Engineer: This site on an ester cyclase from Halobacteria mixes methionines and aromatic rings with charged side chains and exposed backbone. How does a nanobody match such varied chemistry?

The target sequence is: MELWTNTMSNNENNETSARRLFKEVWQDHNYQATDELVAKDYVLHDRSMPQGTEWASGPDGYRLMAEMWHGFFDGPVELDQLLPAGEFVVLRWSQTGKLVGEMGSIKPTDEEVTITGIEINRFKDGKIAETWQETGMIPMLTQIGVIPEDLFAPKMPAEN

The starting nanobody is: EVKLVESGGGLVQPGGSLRLSCAASGGSFRVYAMGWYRQTPGKQRDLVADIDPFKPPNYGDSVKGRFTISRDNTKNTVYLQMNSLKPEDTAVYYCARAKGFFDSLLGDENLYWGQGTQVTVSS

Folding the sequences together gives this model.
């Protein structure tokens, strides 16, 4: 009885914290929530980051990650699915908007584009402690001309 | 709109000190590399110091040990503390910010610039 009650309470707390982070930090740009909801030993795992992710450590690193993203991409982010799983909460999200900042060869655009992602978040004592982020950027990068539209097209024989 | 405003320049005797400030506006400042360049008449702008959210500060060889760059994220301000000033430090000092996240301060076309502040080191 007691173990079942504690497990269900922890899942509800983790789900509540994940929903608060998503709403307050990512949708509303209320970065002060990171002091409450992000563990001091927070780490990010994102293999799409060429500089690594050590810069995104702790509550201040989480906030820096959100500020960087908001300086890069402007538009509403949607929480498409939230799947609680014990100490983990998995989020599937999508965001449609405009590129308003620069990152590498990516420049601001007038076009509306869509980016999607999935993140696995591990919670400790009701605070987020770890994220594994996968961001699906190829459709957007193709739309804005950063990568070729025919990247995956079958190869055709060369002509004279 | 990104705006960078330098202050703190002036006339100082050799061996003296100055502290330059650069106030940044136009969105989140702390996510970008920032730094100081200097230019004498007829020459290119030279990197003096840079500060980056991901790496330790970097300095030009001629100012190492004498100059210190720092930032105050709550004031959106970057500072250059200049100690043991020499006549060859006489220049216009420019604040610069990288345009993109992860961008370095190398290459003029990838930077926002302030209007500059004069530093003169003279007996």
């Amino acid at each position: 009885m007691e173990l079942w009650t504690n497990t269900m309470s922890n899942n509800e707390n983790n789900e509540t914290s994940a929903r608060r982070l998503f709403k307050e930090v990512w949708q509303d740009h209320n970065y002060q929530a990171t002091d409450e909801l992000v563990a001091k030993d927070y780490v990010l795992h994102d293999r799409s980051m060429p500089q690594g992710t050590e810069w995104a450590s702790g509550p201040d690193g989480y906030r820096l990650m959100a500020e960087m993203w908001h300086g890069f991409f402007d538009g509403p982010v949607e929480l498409d699915q939230l799947l609680p799983a014990g100490e983990f909460v998995v989020l599937r999200w999508s965001q449609t908007g405009k590129l308003v900042g620069e990152m590498g060869s990516i420049k601001p655009t007038d076009e509306e584009v869509t980016i999607t992602g999935i993140e696995i978040n591990r919670f400790k004592d009701g605070k987020i402690a770890e994220t594994w982020q996968e961001t699906g950027m190829i459709p957007m990068l193709t739309q804005i001309g950063v990568i070729p539209e025919d990247l995956f097209a079958p190869k055709m024989p060369a002509e004279n | 709109e990104v705006k960078l405003v330098e202050s703190g320049g002036g006339l100082v005797q050799p061996g003296g000190s100055l502290r330059l400030s650069c106030a940044a506006s136009g969105g989140s400042f702390r996510v970008y590399a920032m730094g100081w360049y200097r230019q004498t008449p007829g020459k290119q702008r030279d990197l003096v110091a840079d500060i980056d959210p991901f790496k330790p500060p970097n300095y030009g060889d001629s100012v190492k040990g004498r100059f210190t760059i720092s930032r105050d994220n709550t004031k959106n301000t970057v500072y250059l503390q200049m100690n043991s000033l020499k006549p060859e430090d006489t220049a216009v000092y420019y604040c610069a910010r990288a345009k993109g996240f992860f961008d370095s301060l190398l290459g003029d076309e990838n930077l926002y610039w302030g209007q500059g502040t004069q530093v003169t080191v003279s007996s």

Analyst: All structures and binding effects here are computed, not measured. Numbering runs sequentially along each chain, without an antibody scheme. Initially, the binder's CDR1 lies against target Leu64, Glu67 and Met68, CDR2 meets target Trp55, and CDR3 contributes two phenylalanines. Each candidate is compared with the baseline, the best design so far.

Engineer: What does F102H do in CDR3?

Analyst: It is predicted to bind worse. Binder Phe102 rests against target Met49, Gln51 and Trp55. Histidine yields no reliable pose, but its smaller, more polar ring plausibly suits that patch less well.

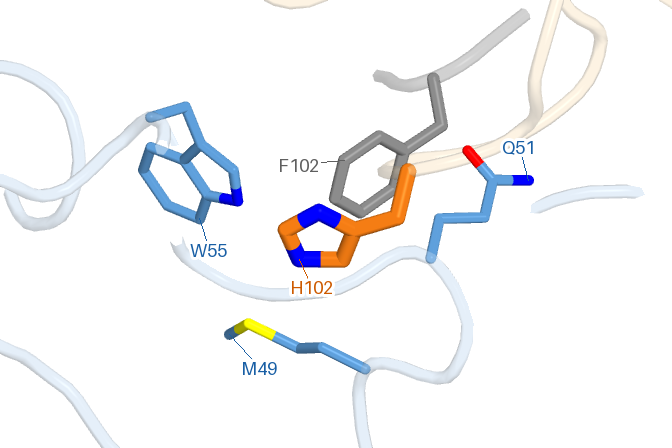
F102H beside target Met49, Gln51 and Trp55, with the old side chain gray, the new one orange and target residues blue. The close-ups each come from a single predicted structure, whose polar contacts are dashed; only those that persist from model to model count as bonds in the text.

Engineer: And F101Y next door?

Analyst: Predicted binding is reduced. Binder Phe101 touches target Trp55, Met68 and Met103, and forms a backbone-to-backbone hydrogen bond with target Glu102. The tyrosine candidate cannot be placed confidently; its hydroxyl may be costly to bury.

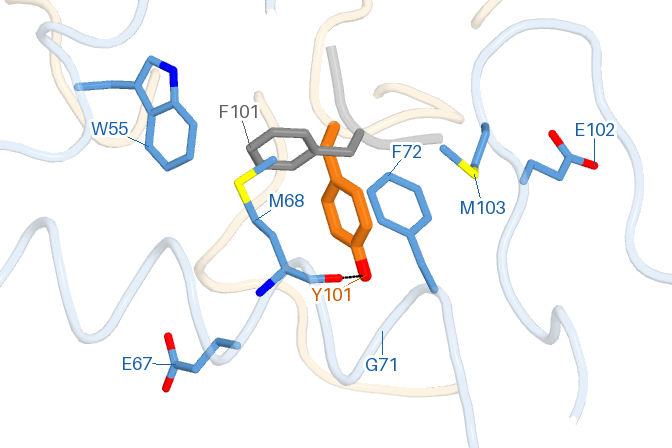
F101Y with target Trp55, Met68, Glu102 and Met103.

Engineer: What about S28R/F101I/G107D?

Analyst: This is expected to be a stronger binder and becomes the baseline. In CDR1, Ser28 only grazes target Glu67, whereas Arg28 lies against target His70 and Gly71 and hydrogen-bonds to the His70 backbone. Ile101 trades target Trp55 and Met68 for Phe72, keeping Met103 and the backbone bond. Binder position 107 makes no lasting contact either way.

Elsewhere, binder Phe54 gains target Met68 and binder Phe102 gains Met68 and Met103, while binder Arg30 loses its salt bridge to target Asp60 and binder Val31 leaves target Leu64. No single substitution can take the credit.

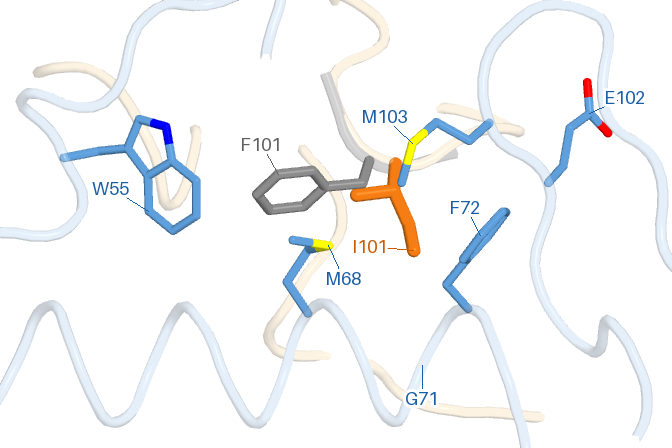
F101I with target Trp55, Met68, Phe72 and Met103.

Engineer: How does I101V fare?

Analyst: It is predicted to bind far worse. Valine is just one carbon shorter, yet gives no dependable pose. Isoleucine's extra reach toward target Phe72 and Met103 probably matters.

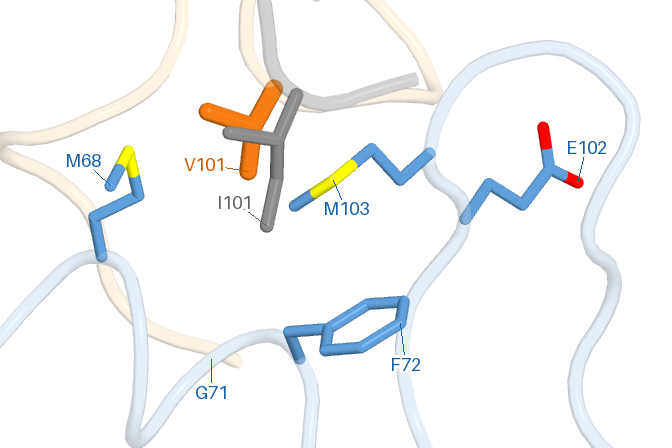
I101V with target Met68, Phe72 and Met103.

Engineer: And I101D?

Analyst: That is expected to reduce affinity sharply. The binding geometry becomes uncertain, but a carboxylate would likely be a poor replacement for hydrocarbon against target Phe72 and Met103, especially near acidic Glu102.

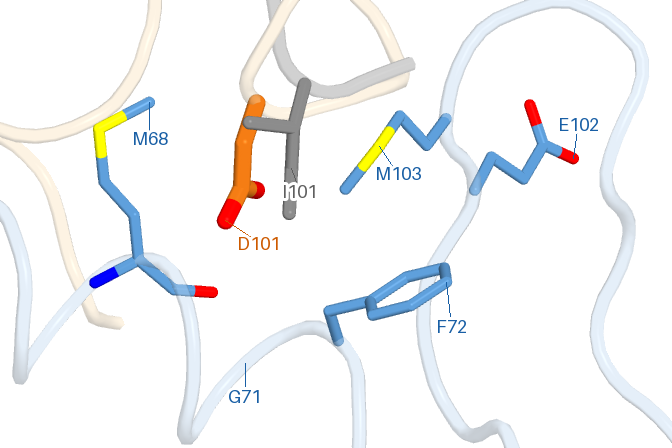
I101D with target Phe72, Glu102 and Met103.

Engineer: What happens with L105I?

Analyst: Predicted binding is essentially unchanged, and the baseline keeps leucine. Neither side chain at this CDR3 position steadily engages the target.

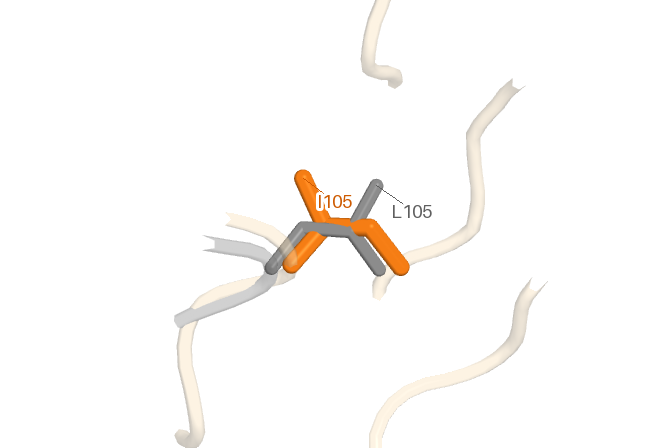
L105I, with no target residue near enough to draw.

Engineer: What about K99N/I101Y/D103Y?

Analyst: The combination is predicted to be very harmful. In the baseline CDR3, Lys99 brushes target Glu102 and Asp103 sits near that same negative charge. Removing the repulsion might seem useful, but Ile101's nonpolar side chain is replaced too. Without a trustworthy pose, the three effects remain tangled.

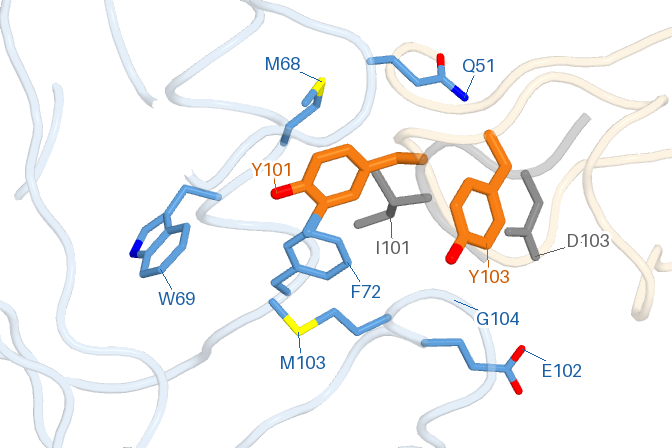
I101Y/D103Y with target Phe72, Glu102 and Met103.

Engineer: And F102D?

Analyst: It is expected to be a weaker binder. Binder Phe102 spans target Met49, Gln51, Trp55, Met68 and Met103; aspartate instead hydrogen-bonds to the backbone of target Gly104. Binder Ile101 also loses its backbone bond and its contact with target Met103. The new hydrogen bond apparently cannot compensate, even with Ile101 reaching target Gly71 and binder Arg30 reaching target Arg63.

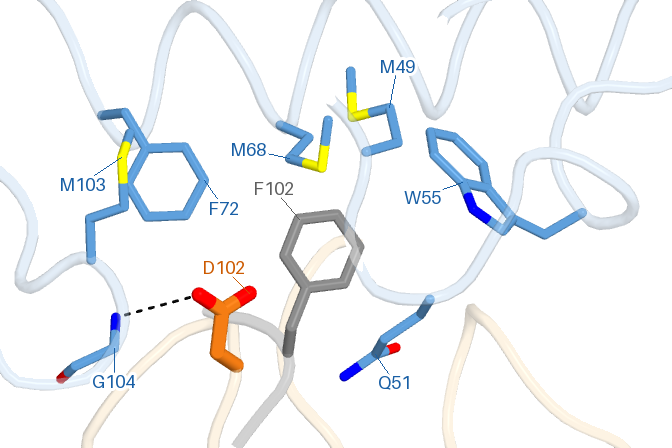
F102D with target Met49, Trp55, Met68 and Gly104.

Engineer: How about R28L/V31M/I101M?

Analyst: Predicted binding is greatly reduced, with no credible pose. Leucine cannot reproduce Arg28's hydrogen bond to target His70. Flexible methionines also replace branched residues, Val31 against target Glu67 and Met68, and Ile101 against target Phe72 and Met103. Any of these could contribute.

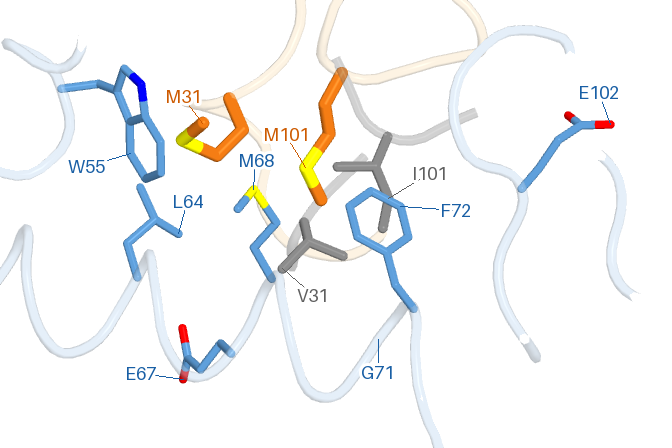
V31M/I101M with target Glu67, Met68 and Phe72.

Engineer: What does Y32L do in CDR1?

Analyst: It is predicted to bind much worse and lacks a reliable pose. Binder Tyr32 only skims target Gly71, Gly101 and Glu102, so its contacts do not explain the loss. The ring might support the binder's loops.

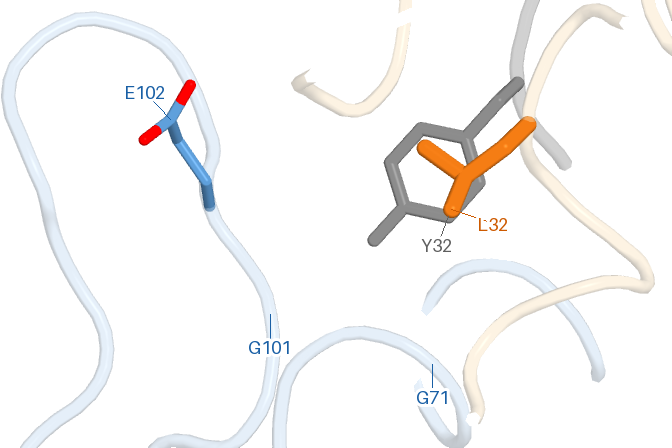
Y32L with target Gly71, Gly101 and Glu102.

Engineer: And V31I?

Analyst: This substitution is expected to enhance affinity and is carried forward. Binder Ile31 keeps valine's contacts with target Glu67 and Met68 and adds Gly71. The extra carbon plausibly fills space beside the helix, where glycine has no side chain.

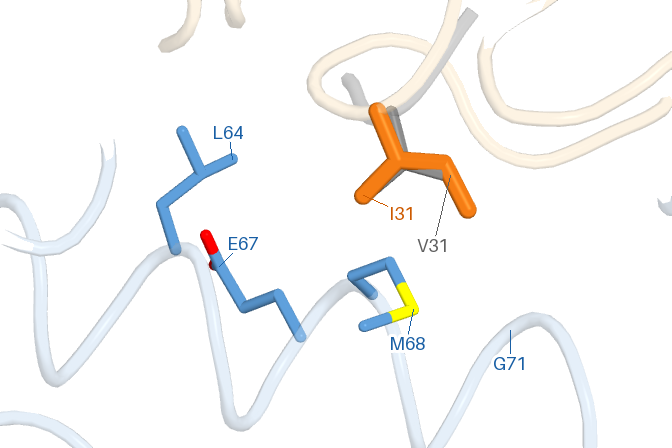
V31I with target Glu67, Met68 and Gly71.

Engineer: What comes of R28N/D52N/I101G?

Analyst: It is expected to be a far weaker binder. Asn28 gives up target His70 and Gly71 and merely grazes Glu67. Binder Gly101 keeps the backbone bond but loses isoleucine's packing against target Met68, Phe72 and Met103. Position 52 in CDR2 has no steady contact before or after. Other contacts shift, with binder Phe102 exchanging target Trp55 and Met103 for Phe72. Lost packing is a likely cause, though no substitution is isolated.

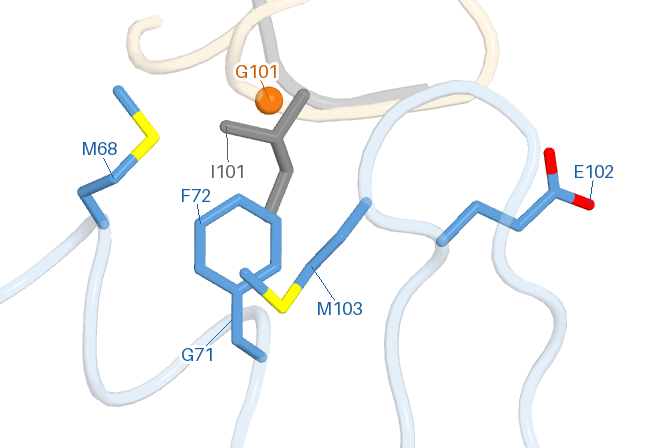
I101G with target Met68, Phe72 and Met103.

Engineer: And R28K/F54L/G100D?

Analyst: Together they are predicted to be very harmful, leaving the pose unresolved. Lysine retains the charge but may not match arginine's fit at target His70. Leucine removes the CDR2 ring lying against target Trp55 and Leu64, and Asp100 introduces an acid near target Glu102. Their separate costs are unknown.

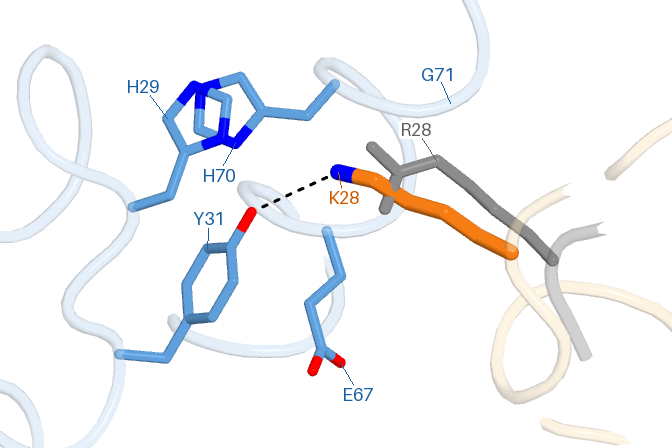
R28K with target Tyr31, Glu67, His70 and Gly71.

Engineer: What about P56K in CDR2?

Analyst: Predicted binding is improved, making this the baseline. Neither proline nor lysine steadily touches the target, so the effect may be indirect, perhaps through loop shape. Binder Arg28 switches its hydrogen bond from target His70 to target Tyr31, binder Arg30 gains target Leu64, and Ile101 exchanges target Met68 for Gly71. Binder Phe102 loses target Met103.

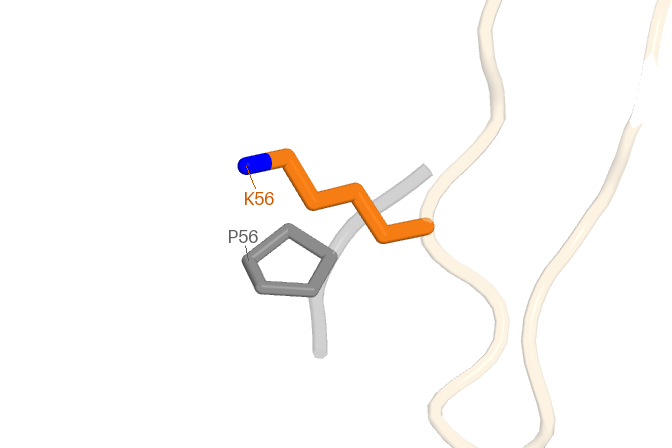
P56K, with no target residue within drawing range.

Engineer: How does I101D fare on this baseline?

Analyst: It is again predicted to bind far worse. Ile101 now nestles against target Gly71, Phe72, Gly101 and Met103. Aspartate gives no convincing pose, consistent with the cost of stripping water from a charge in nonpolar surroundings.

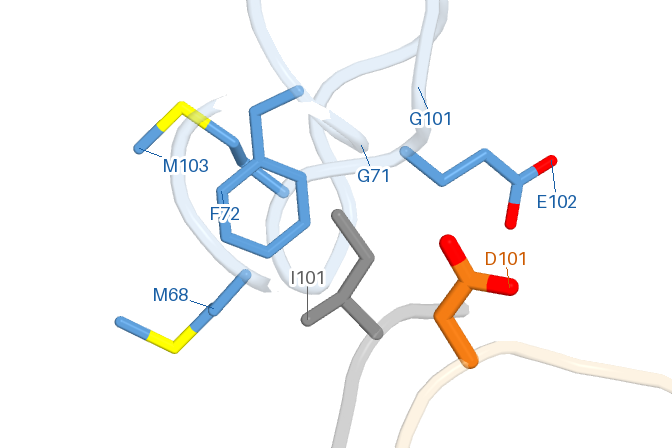
I101D with target Gly71, Phe72, Gly101 and Met103.

Engineer: And G100N in CDR3?

Analyst: It is expected to reduce affinity greatly. Binder Gly100 hardly meets target Glu102, while asparagine presses against it and hydrogen-bonds to the backbone of target Gly104. However, neighbouring Ile101 loses target Gly71 and Gly101. Glycine may permit a backbone shape that seats the isoleucine.

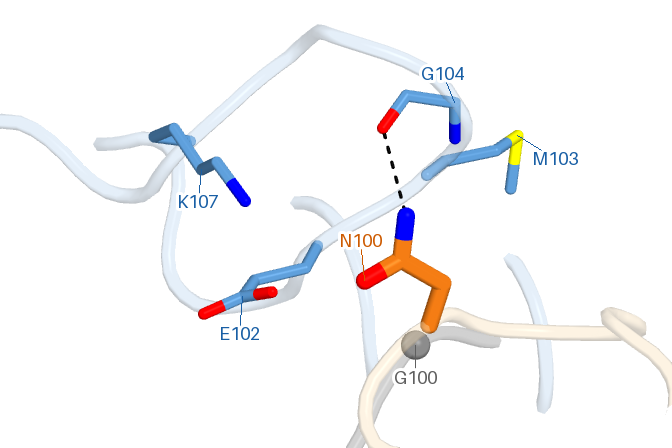
G100N with target Glu102, Met103 and Gly104.

Engineer: What does I101Y do alone?

Analyst: Predicted binding is greatly reduced, and no pose is dependable. Tyrosine's bulky, hydroxyl-tipped ring probably fits poorly where isoleucine sits among target Gly71, Phe72 and Met103.

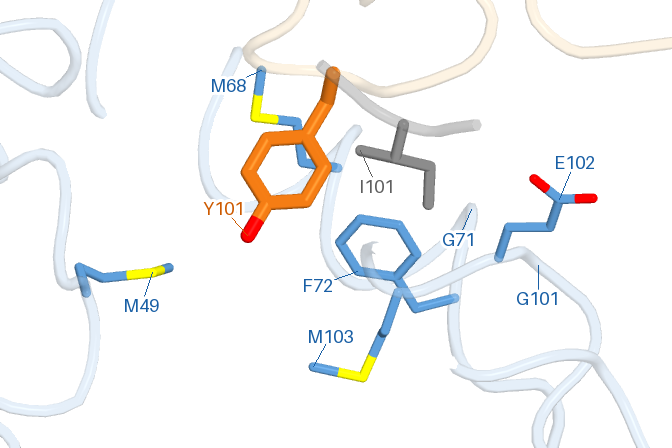
I101Y with target Gly71, Phe72, Gly101 and Met103.

Engineer: Which design is best overall?

Analyst: The one carrying S28R/V31I/P56K/F101I/G107D. It is predicted to bind far better than the start, with moderate confidence in the modelled interface.

Its sequence is: EVKLVESGGGLVQPGGSLRLSCAASGGRFRIYAMGWYRQTPGKQRDLVADIDPFKKPNYGDSVKGRFTISRDNTKNTVYLQMNSLKPEDTAVYYCARAKGIFDSLLDDENLYWGQGTQVTVSS

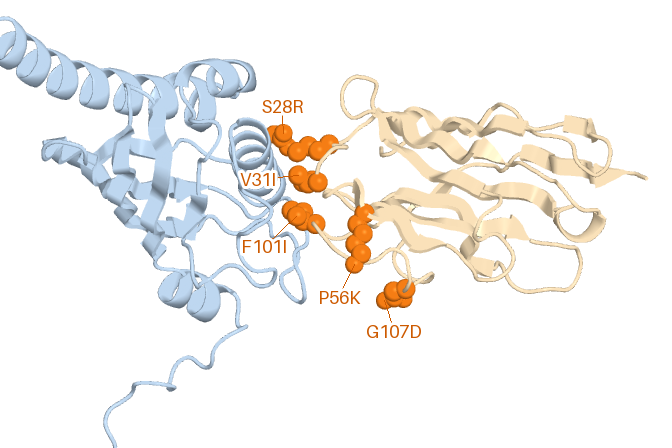
The final complex, with the target pale blue, the binder pale orange and side chains that differ from the start as orange spheres.

Engineer: So what does this target want from a binder?

Analyst: The predictions favor a closely fitted nonpolar centre. In CDR3, that means isoleucine at 101, against target Phe72 and Met103 with its backbone bonded to target Glu102, and phenylalanine at 102, against target Trp55, Leu64 and Met68. Binder Phe54 and Ile31 extend that packing. At the edge, binder Arg28 and Arg30 both form salt bridges with target Glu67.

They also favor binder Tyr32, Gly100 and Lys56, despite little or no direct contact. They argue against shortening Ile101 or replacing it with aspartate or tyrosine, against histidine or aspartate at binder position 102, and against gaining a hydrogen bond at the expense of nonpolar packing.